A tryptophan, paired with a second along one helix, marks this site on a TnsA endonuclease N-terminal domain-containing protein from Gammaproteobacteria. Leucines and a few charged side chains lie nearby, and the binder is a helical miniprotein of 64 residues.

Target: MSEGESSFLYLAEFRDSVIDIREQFPLLPIDLSIKIANTLDLRHPTIPDSKVLNVLTMDCLLTCYDKHKGVWYEAVSVKSKAEDLADKRTAEKLDIERVWWELLGVPFRVYINTPENQTVVVN

Starting binder: SPAEREVERLAAAYFRDDPRMRRIVAGKLRESPLLLRFLGELLEEKGAAVVEEKFHTMYLIFGQ

Backbone model:
């Protein structure tokens, strides 16, 4: 678990609506992420040093509940720093993940572990 | 309509033994033309029986 993921989990547990957190949630079936990648004209991730396609995982999948809204989910990709988003493979992977959750009607966001976000955690 | 027939066909093909899930998924397919297209293409390419167990995410998300 990265330091950024640990910081995010701490903040997420402070939200009253969050009742469960799944880490490294697999995006199955892989056939759907392959369709998404092809539609976006992107190369689907492979296992390192291999031509075998790699199942994508979501850093955090939150289960949320409110007595008026019921149950919903939120998907979160956690990055250690904003510069990570400049990496081409990282950006392509995020695009596939964004479309995946959009198709399922699940809000998707990227959490960047900055000093500002960590300051909120302390208080 | 041809679109409605496709929605019902895909929901039945993917969730053959679960009428509740078929109804829910049919609703989602009506709301998402892109999902409808992708599931239709996957059914033609892979068949439904092998893929059914791998739709755990849909069962989790939509089965609430």
């Amino acid at each position: 678990m990265s330091e950024g993921e640990s910081s995010f989990l701490y903040l997420a547990e402070f939200r009253d609506s969050v009742i469960d957190i799944r880490e490294q949630f697999p995006l199955l079936p892989i056939d759907l992420s392959i369709k998404i990648a092809n539609t976006l004209d992107l190369r689907h991730p492979t296992i390192p040093d291999s031509k075998v396609l790699n199942v994508l995982t979501m850093d955090c999948l939150l289960t949320c509940y409110d007595k008026h809204k019921g149950v919903w989910y939120e998907a979160v990709s956690v990055k250690s720093k904003a510069e990570d988003l400049a990496d081409k493979r990282t950006a392509e992977k995020l695009d596939i993940e964004r479309v995946w959750w959009e198709l399922l009607g699940v809000p998707f966001r990227v959490y960047i572990n900055t000093p500002e976000n960590q300051t909120v955690v302390v208080n | 309509s041809p679109a409605e027939r496709e929605v019902e066909r895909l929901a039945a093909a993917y969730f053959r033994d679960d009428p509740r899930m078929r109804r829910i998924v049919a609703g989602k397919l009506r709301e998402s033309p892109l999902l409808l297209r992708f599931l239709g293409e996957l059914l033609e390419e892979k068949g439904a029986a092998v893929v059914e167990e791998k739709f755990h995410t849909m069962y989790l998300i939509f089965g609430q």

Every structure and outcome here is a model's prediction, untested by experiment. Each step edits the template, the best design so far, and is compared with it.

## Step 1: Position 54

Q: What does Lys54→Arg do in the binder's fourth helix?

A: The design ranks about level, so the template stays. Both long, positive side chains rest against target Pro29.

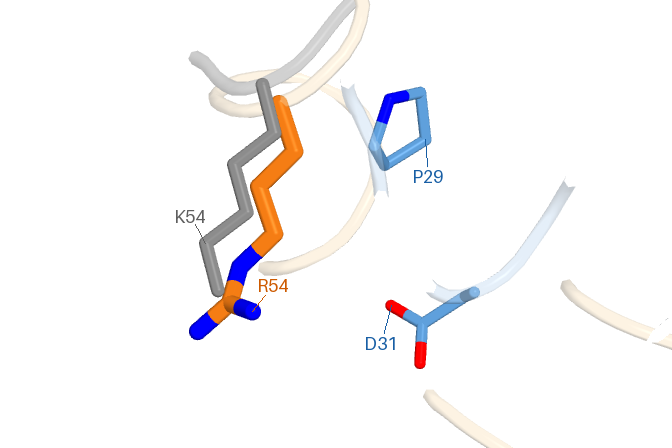
Lys54→Arg near Pro29 and Asp31, with the old side chain gray, the new orange and target residues blue. Each close-up shows one of several predicted models, with close polar atoms joined by dashes; only those that persist from model to model count as bonds in the text.

## Step 2: Positions 34 and 60

Q: How do Leu34→Ile in helix three and Leu60→Ser in helix four fare?

A: Predicted affinity falls, and no reliable pose emerges. Binder Leu34 lies against target Leu103, and Leu60 against target Arg22, Phe25 and Tyr73. Serine offers less nonpolar surface, but either edit could be responsible.

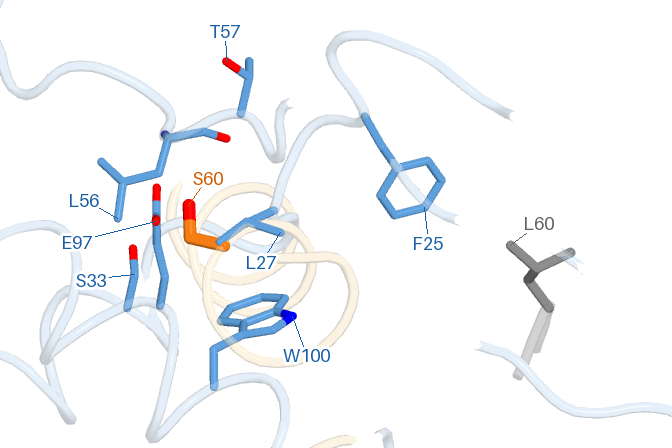
Leu60→Ser overlaid on the earlier pose, with target residues including Phe25 and Trp100.

## Step 3: Position 62

Q: What follows from Phe62→Leu, near the binder's end?

A: The variant ranks lower. The original ring contacts target Leu104. Smaller leucine may cover it less well, though the new placement is uncertain.

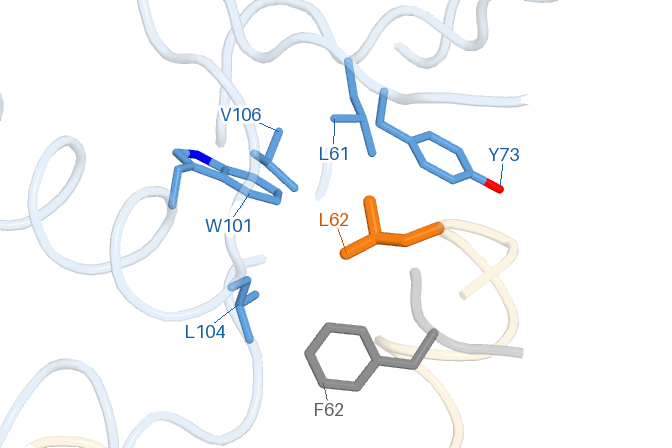
Phe62→Leu overlaid on the earlier pose, near target Tyr73, Leu104 and Val106.

## Step 4: Position 61

Q: What about Ile61→Phe next door?

A: The calculation disfavors it. Isoleucine nestles against target Tyr73 and Val106, where a rigid ring may be too bulky, but no dependable pose confirms this.

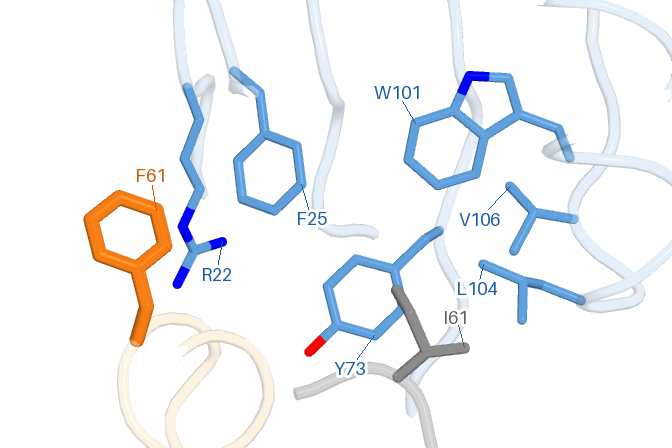
Ile61→Phe overlaid on the earlier pose, near target Phe25, Tyr73 and Val106.

## Step 5: Position 62

Q: How does Phe62→Tyr compare?

A: Predicted affinity holds steady, and the template stays. Packing against target Leu104 gives way to a hydrogen bond with its backbone, while binder Thr57 gains contact with target Trp101 and Leu104. Considering leucine's result, the ring seems to be what matters.

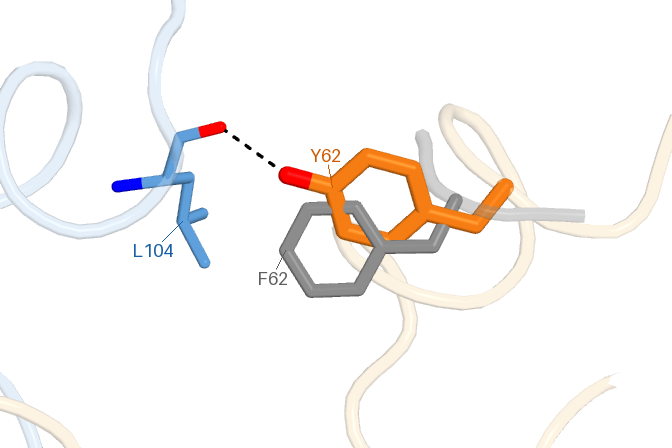
Phe62→Tyr beside target Leu104.

## Step 6: Positions 34 and 38

Q: What happens with Leu34→Phe and Phe38→Tyr in helix three?

A: This is a poorer predicted binder, without a settled pose. Binder Phe38 sits among target Leu32, Lys35, Ile36, Thr39 and Leu103. A hydroxyl may suit that largely nonpolar patch badly, or the new ring at 34 may crowd target Leu103.

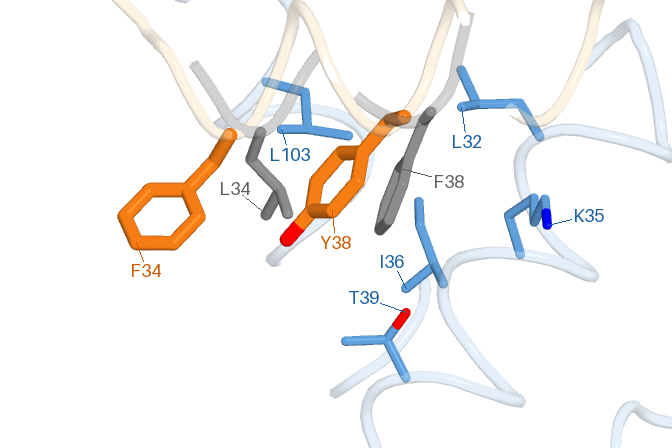
Leu34→Phe and Phe38→Tyr overlaid on the earlier pose, near target Leu32, Ile36 and Leu103.

## Step 7: Position 42

Q: What does Leu42→Ile do in the same helix?

A: It ranks higher and becomes the template. The side chain keeps target Asp31 and trades target Leu32 for Lys35. Binder Leu35 now meets target Leu32, Arg37 hydrogen-bonds to target Thr39, and Thr57 reaches target Trp101. The shifted branch may help the helix settle.

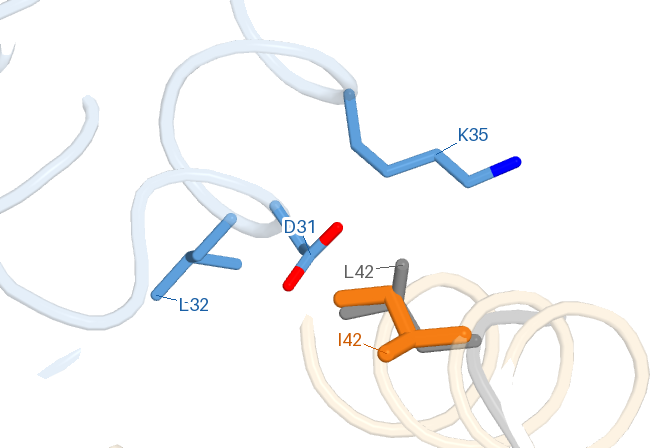
Leu42→Ile with target Asp31, Leu32 and Lys35.

## Step 8: Positions 38 and 58

Q: How do Phe38→Met and Met58→Asn, in helices three and four, fare?

A: The modelled interaction gets much weaker, with no trustworthy pose. Flexible methionine replaces the ring in the patch around target Ile36, and polar asparagine replaces a methionine touching target Leu104. Either could erode hydrophobic packing.

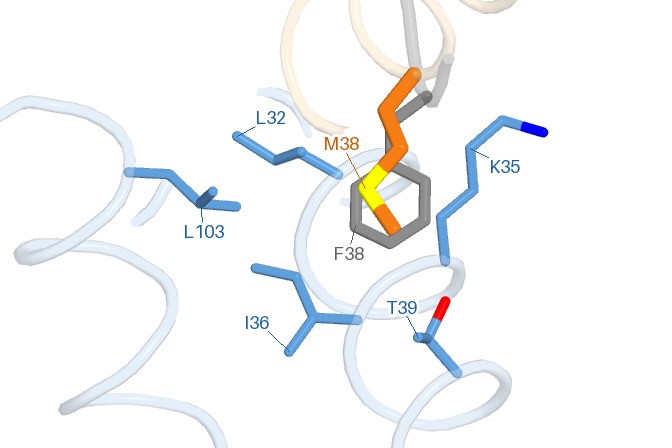
Phe38→Met with target Leu32, Lys35, Ile36, Thr39 and Leu103.

## Step 9: Positions 34 and 56

Q: What comes of Leu34→Arg with His56→Tyr in helix four?

A: Predicted affinity rises sharply, and both edits enter the template. Arginine keeps target Leu103 and adds a salt bridge to target Glu102, while tyrosine loses histidine's contact with target Phe25. Binder Lys28 and Ser32 gain hydrogen bonds to the backbone of target Leu104 and Leu103, respectively. The recent Leu35 and Arg37 contacts disappear, and Phe38 leaves target Ile36. Arginine looks the likelier contributor, but this step cannot separate the edits.

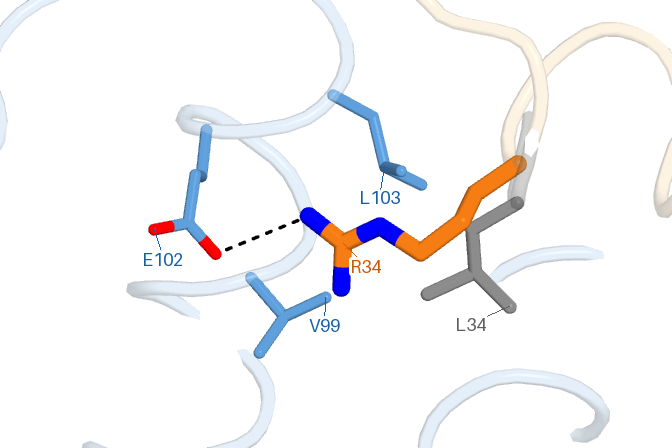
Leu34→Arg with target Val99, Glu102 and Leu103.

## Step 10: Position 60

Q: What does Leu60→Val change?

A: The ranking hardly moves, and leucine stays. Both residues touch target Phe25 and hydrogen-bond through backbone to target Arg22, though binder Phe62 loses its bond to target Tyr73. A smaller hydrophobic group apparently suffices.

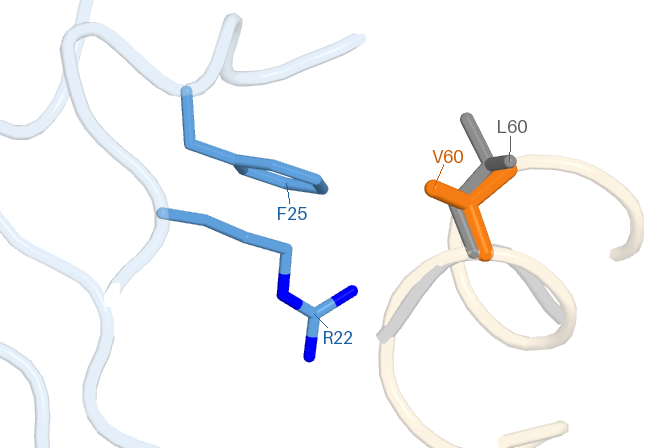
Leu60→Val with target Arg22 and Phe25.

## Step 11: Positions 20 and 38

Q: What about Arg20→Glu in helix two, with Phe38→His?

A: The pair ranks far lower, and the binder docks differently. Arg20 only grazes target Tyr73, and glutamate finds no lasting partner. Histidine leaves phenylalanine's patch for target Tyr10. Either the more polar ring or the reversed charge could be responsible.

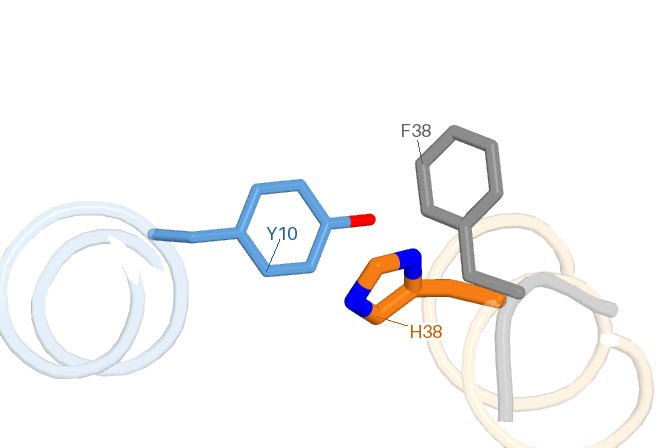
Phe38→His near target Tyr10, with the old binder overlaid on the new pose.

## Step 12: Positions 20 and 41

Q: How do Arg20→Val and Glu41→Arg in helix three fare?

A: The calculation strongly disfavors them. The pose shifts, and neither new residue holds a target contact. Glu41 forms a salt bridge with target Lys35, which arginine would plausibly repel, though losing Arg20 may also matter.

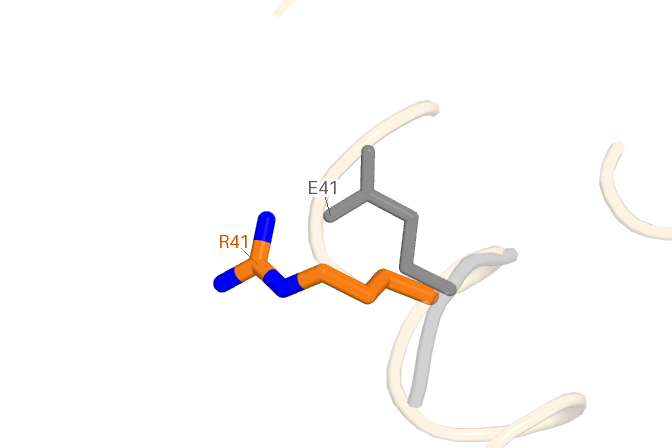
Glu41→Arg, with the old binder overlaid on the new pose and no target residue close enough to draw.

## Step 13: Positions 32 and 61

Q: What follows from Ser32→Leu in a binder loop, with Ile61→Met?

A: Predicted affinity falls steeply, and the placement is uncertain. Leucine lacks a hydroxyl to bond with the backbone of target Leu103. Ile61, now against target Phe25, Leu61, Trp100 and Trp101, may fit there better than flexible methionine. The effects cannot be separated.

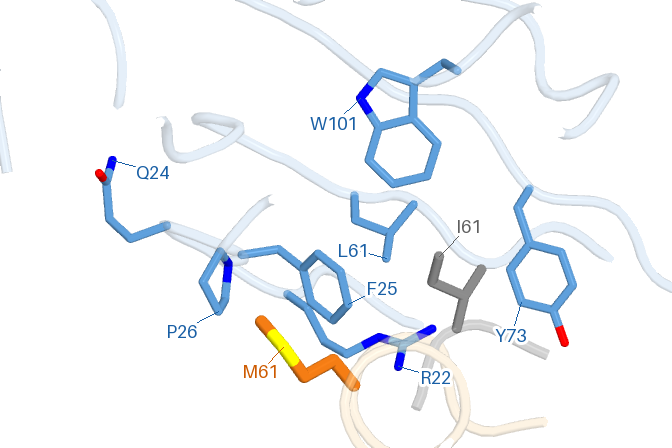
Ile61→Met overlaid on the earlier pose, near target Phe25, Leu61 and Trp101.

## Step 14: Position 20

Q: What does Arg20→Asp do alone?

A: It gives a much poorer predicted binder, with no reliable pose. Arginine's faint contact with target Tyr73 does not explain this. Since glutamate and valine also appear in failing variants, arginine may support the binder's fold or charge balance.

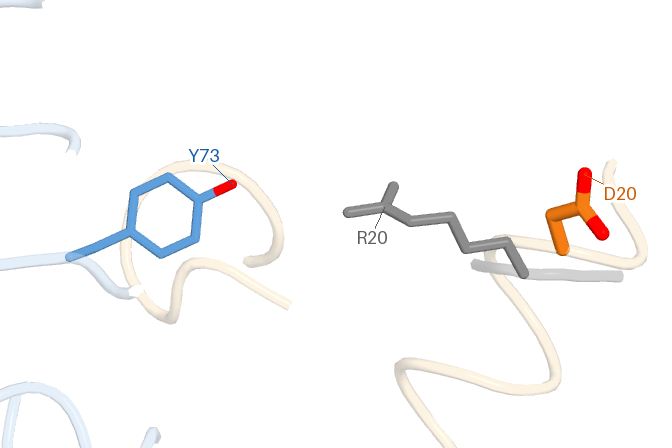
Arg20→Asp overlaid on the earlier pose, near target Tyr73.

## Step 15: Position 34

Q: How does Arg34→Ile compare?

A: The modelled interaction gets far weaker. Isoleucine still touches target Leu103, but the Glu102 salt bridge goes, as do the hydrogen bonds from binder Lys28 and Ser32. New packing on target Pro29, Leu32 and Ile36 does not compensate. This single edit suggests that arginine anchors the surrounding polar contacts.

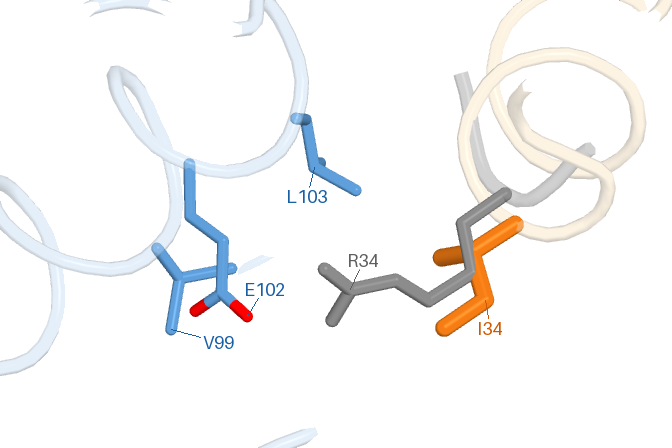
Arg34→Ile with target Val99, Glu102 and Leu103.

## Step 16: Positions 53 and 61

Q: What happens with Glu53→Trp and Ile61→Gln in helix four?

A: The design ranks far lower and lacks a convincing pose. Tryptophan adds bulk where glutamate touches target Pro29, and glutamine brings a polar amide to isoleucine's place beside the target's tryptophans. Either could be costly.

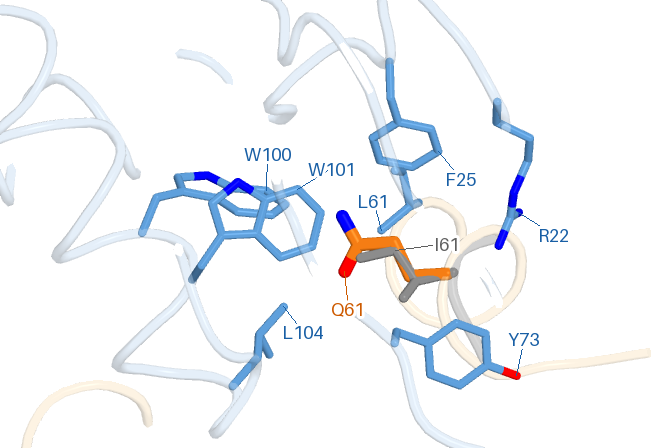
Ile61→Gln overlaid on the earlier pose, near target Phe25, Trp100 and Trp101.

## Step 17: Position 42

Q: What does the reversal Ile42→Leu do?

A: Predicted affinity is essentially unchanged, and isoleucine stays. Both contact target Asp31, Leu32 and Lys35, and binder Phe38 regains target Ile36. Isoleucine's earlier advantage seems to depend on the surrounding sequence.

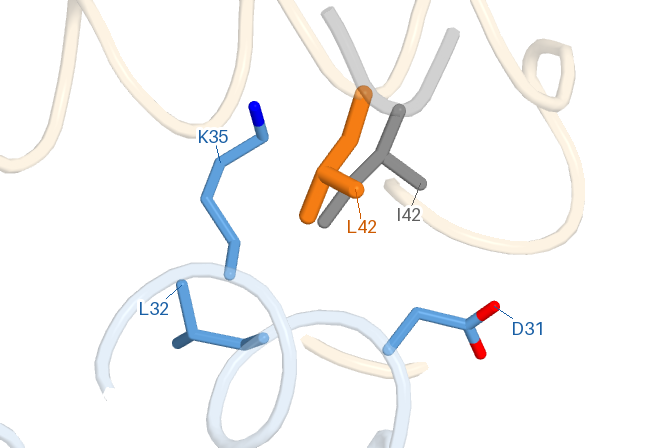
Ile42→Leu with target Asp31, Leu32 and Lys35.

## Step 18: Position 57

Q: What comes of Thr57→Asp in helix four?

A: It is heavily disfavored by the calculation. Threonine lies against target Phe25 and Trp100 and hydrogen-bonds to the backbone of target Leu28. Aspartate instead meets target Leu11 and Tyr111 in another pose, suggesting that the original, partly buried spot tolerates a negative charge poorly.

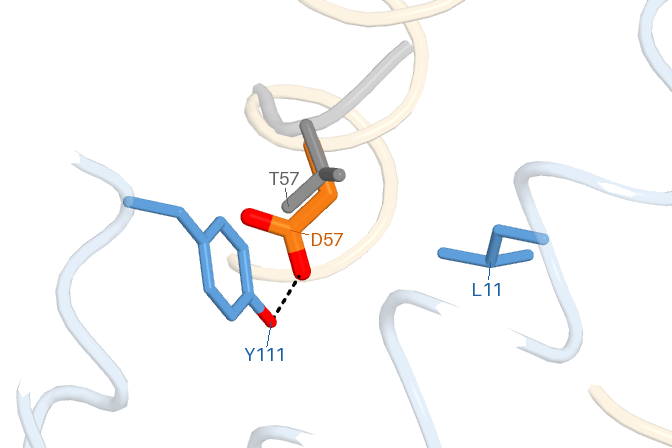
Thr57→Asp near target Leu11 and Tyr111, with the old binder overlaid on the new pose.

## What this target wants

The best design comes from step 9 and carries Leu34→Arg, Leu42→Ile and His56→Tyr. It ranks far higher than the start, with a confidently modelled interface.

Final binder: SPAEREVERLAAAYFRDDPRMRRIVAGKLRESPRLLRFLGEILEEKGAAVVEEKFYTMYLIFGQ

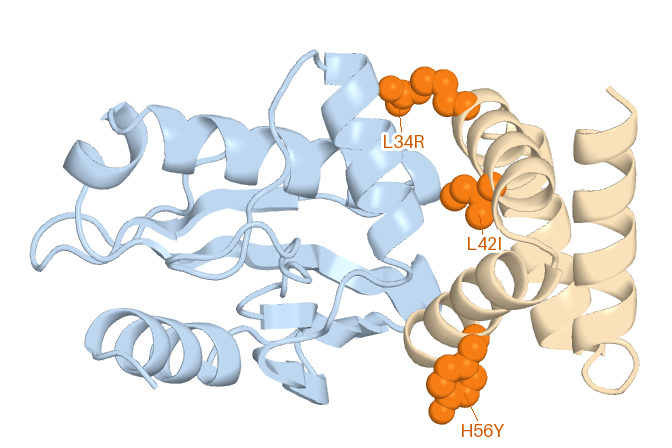
The final complex, with the target pale blue, the binder pale orange and side chains that differ from the start as orange spheres.

On the binder's third helix, the predictions favor arginine at 34, bridging to target Glu102 while covering Leu103, phenylalanine at 38, and isoleucine or leucine at 42. Binder Glu41 and Glu45 pair with target Lys35, and Lys46 with target Asp31, while Lys28 and Ser32 bond to the target's backbone.

On the fourth helix, they favor threonine at 57, leucine or valine at 60, isoleucine at 61 against the tryptophans, and an aromatic ring at 62.

They disfavor aspartate at 20 or 57, isoleucine at 34, phenylalanine at 61 and leucine at 62. Replacing Phe38, Glu41 or Ser32 also looks risky, though that evidence comes only from paired edits.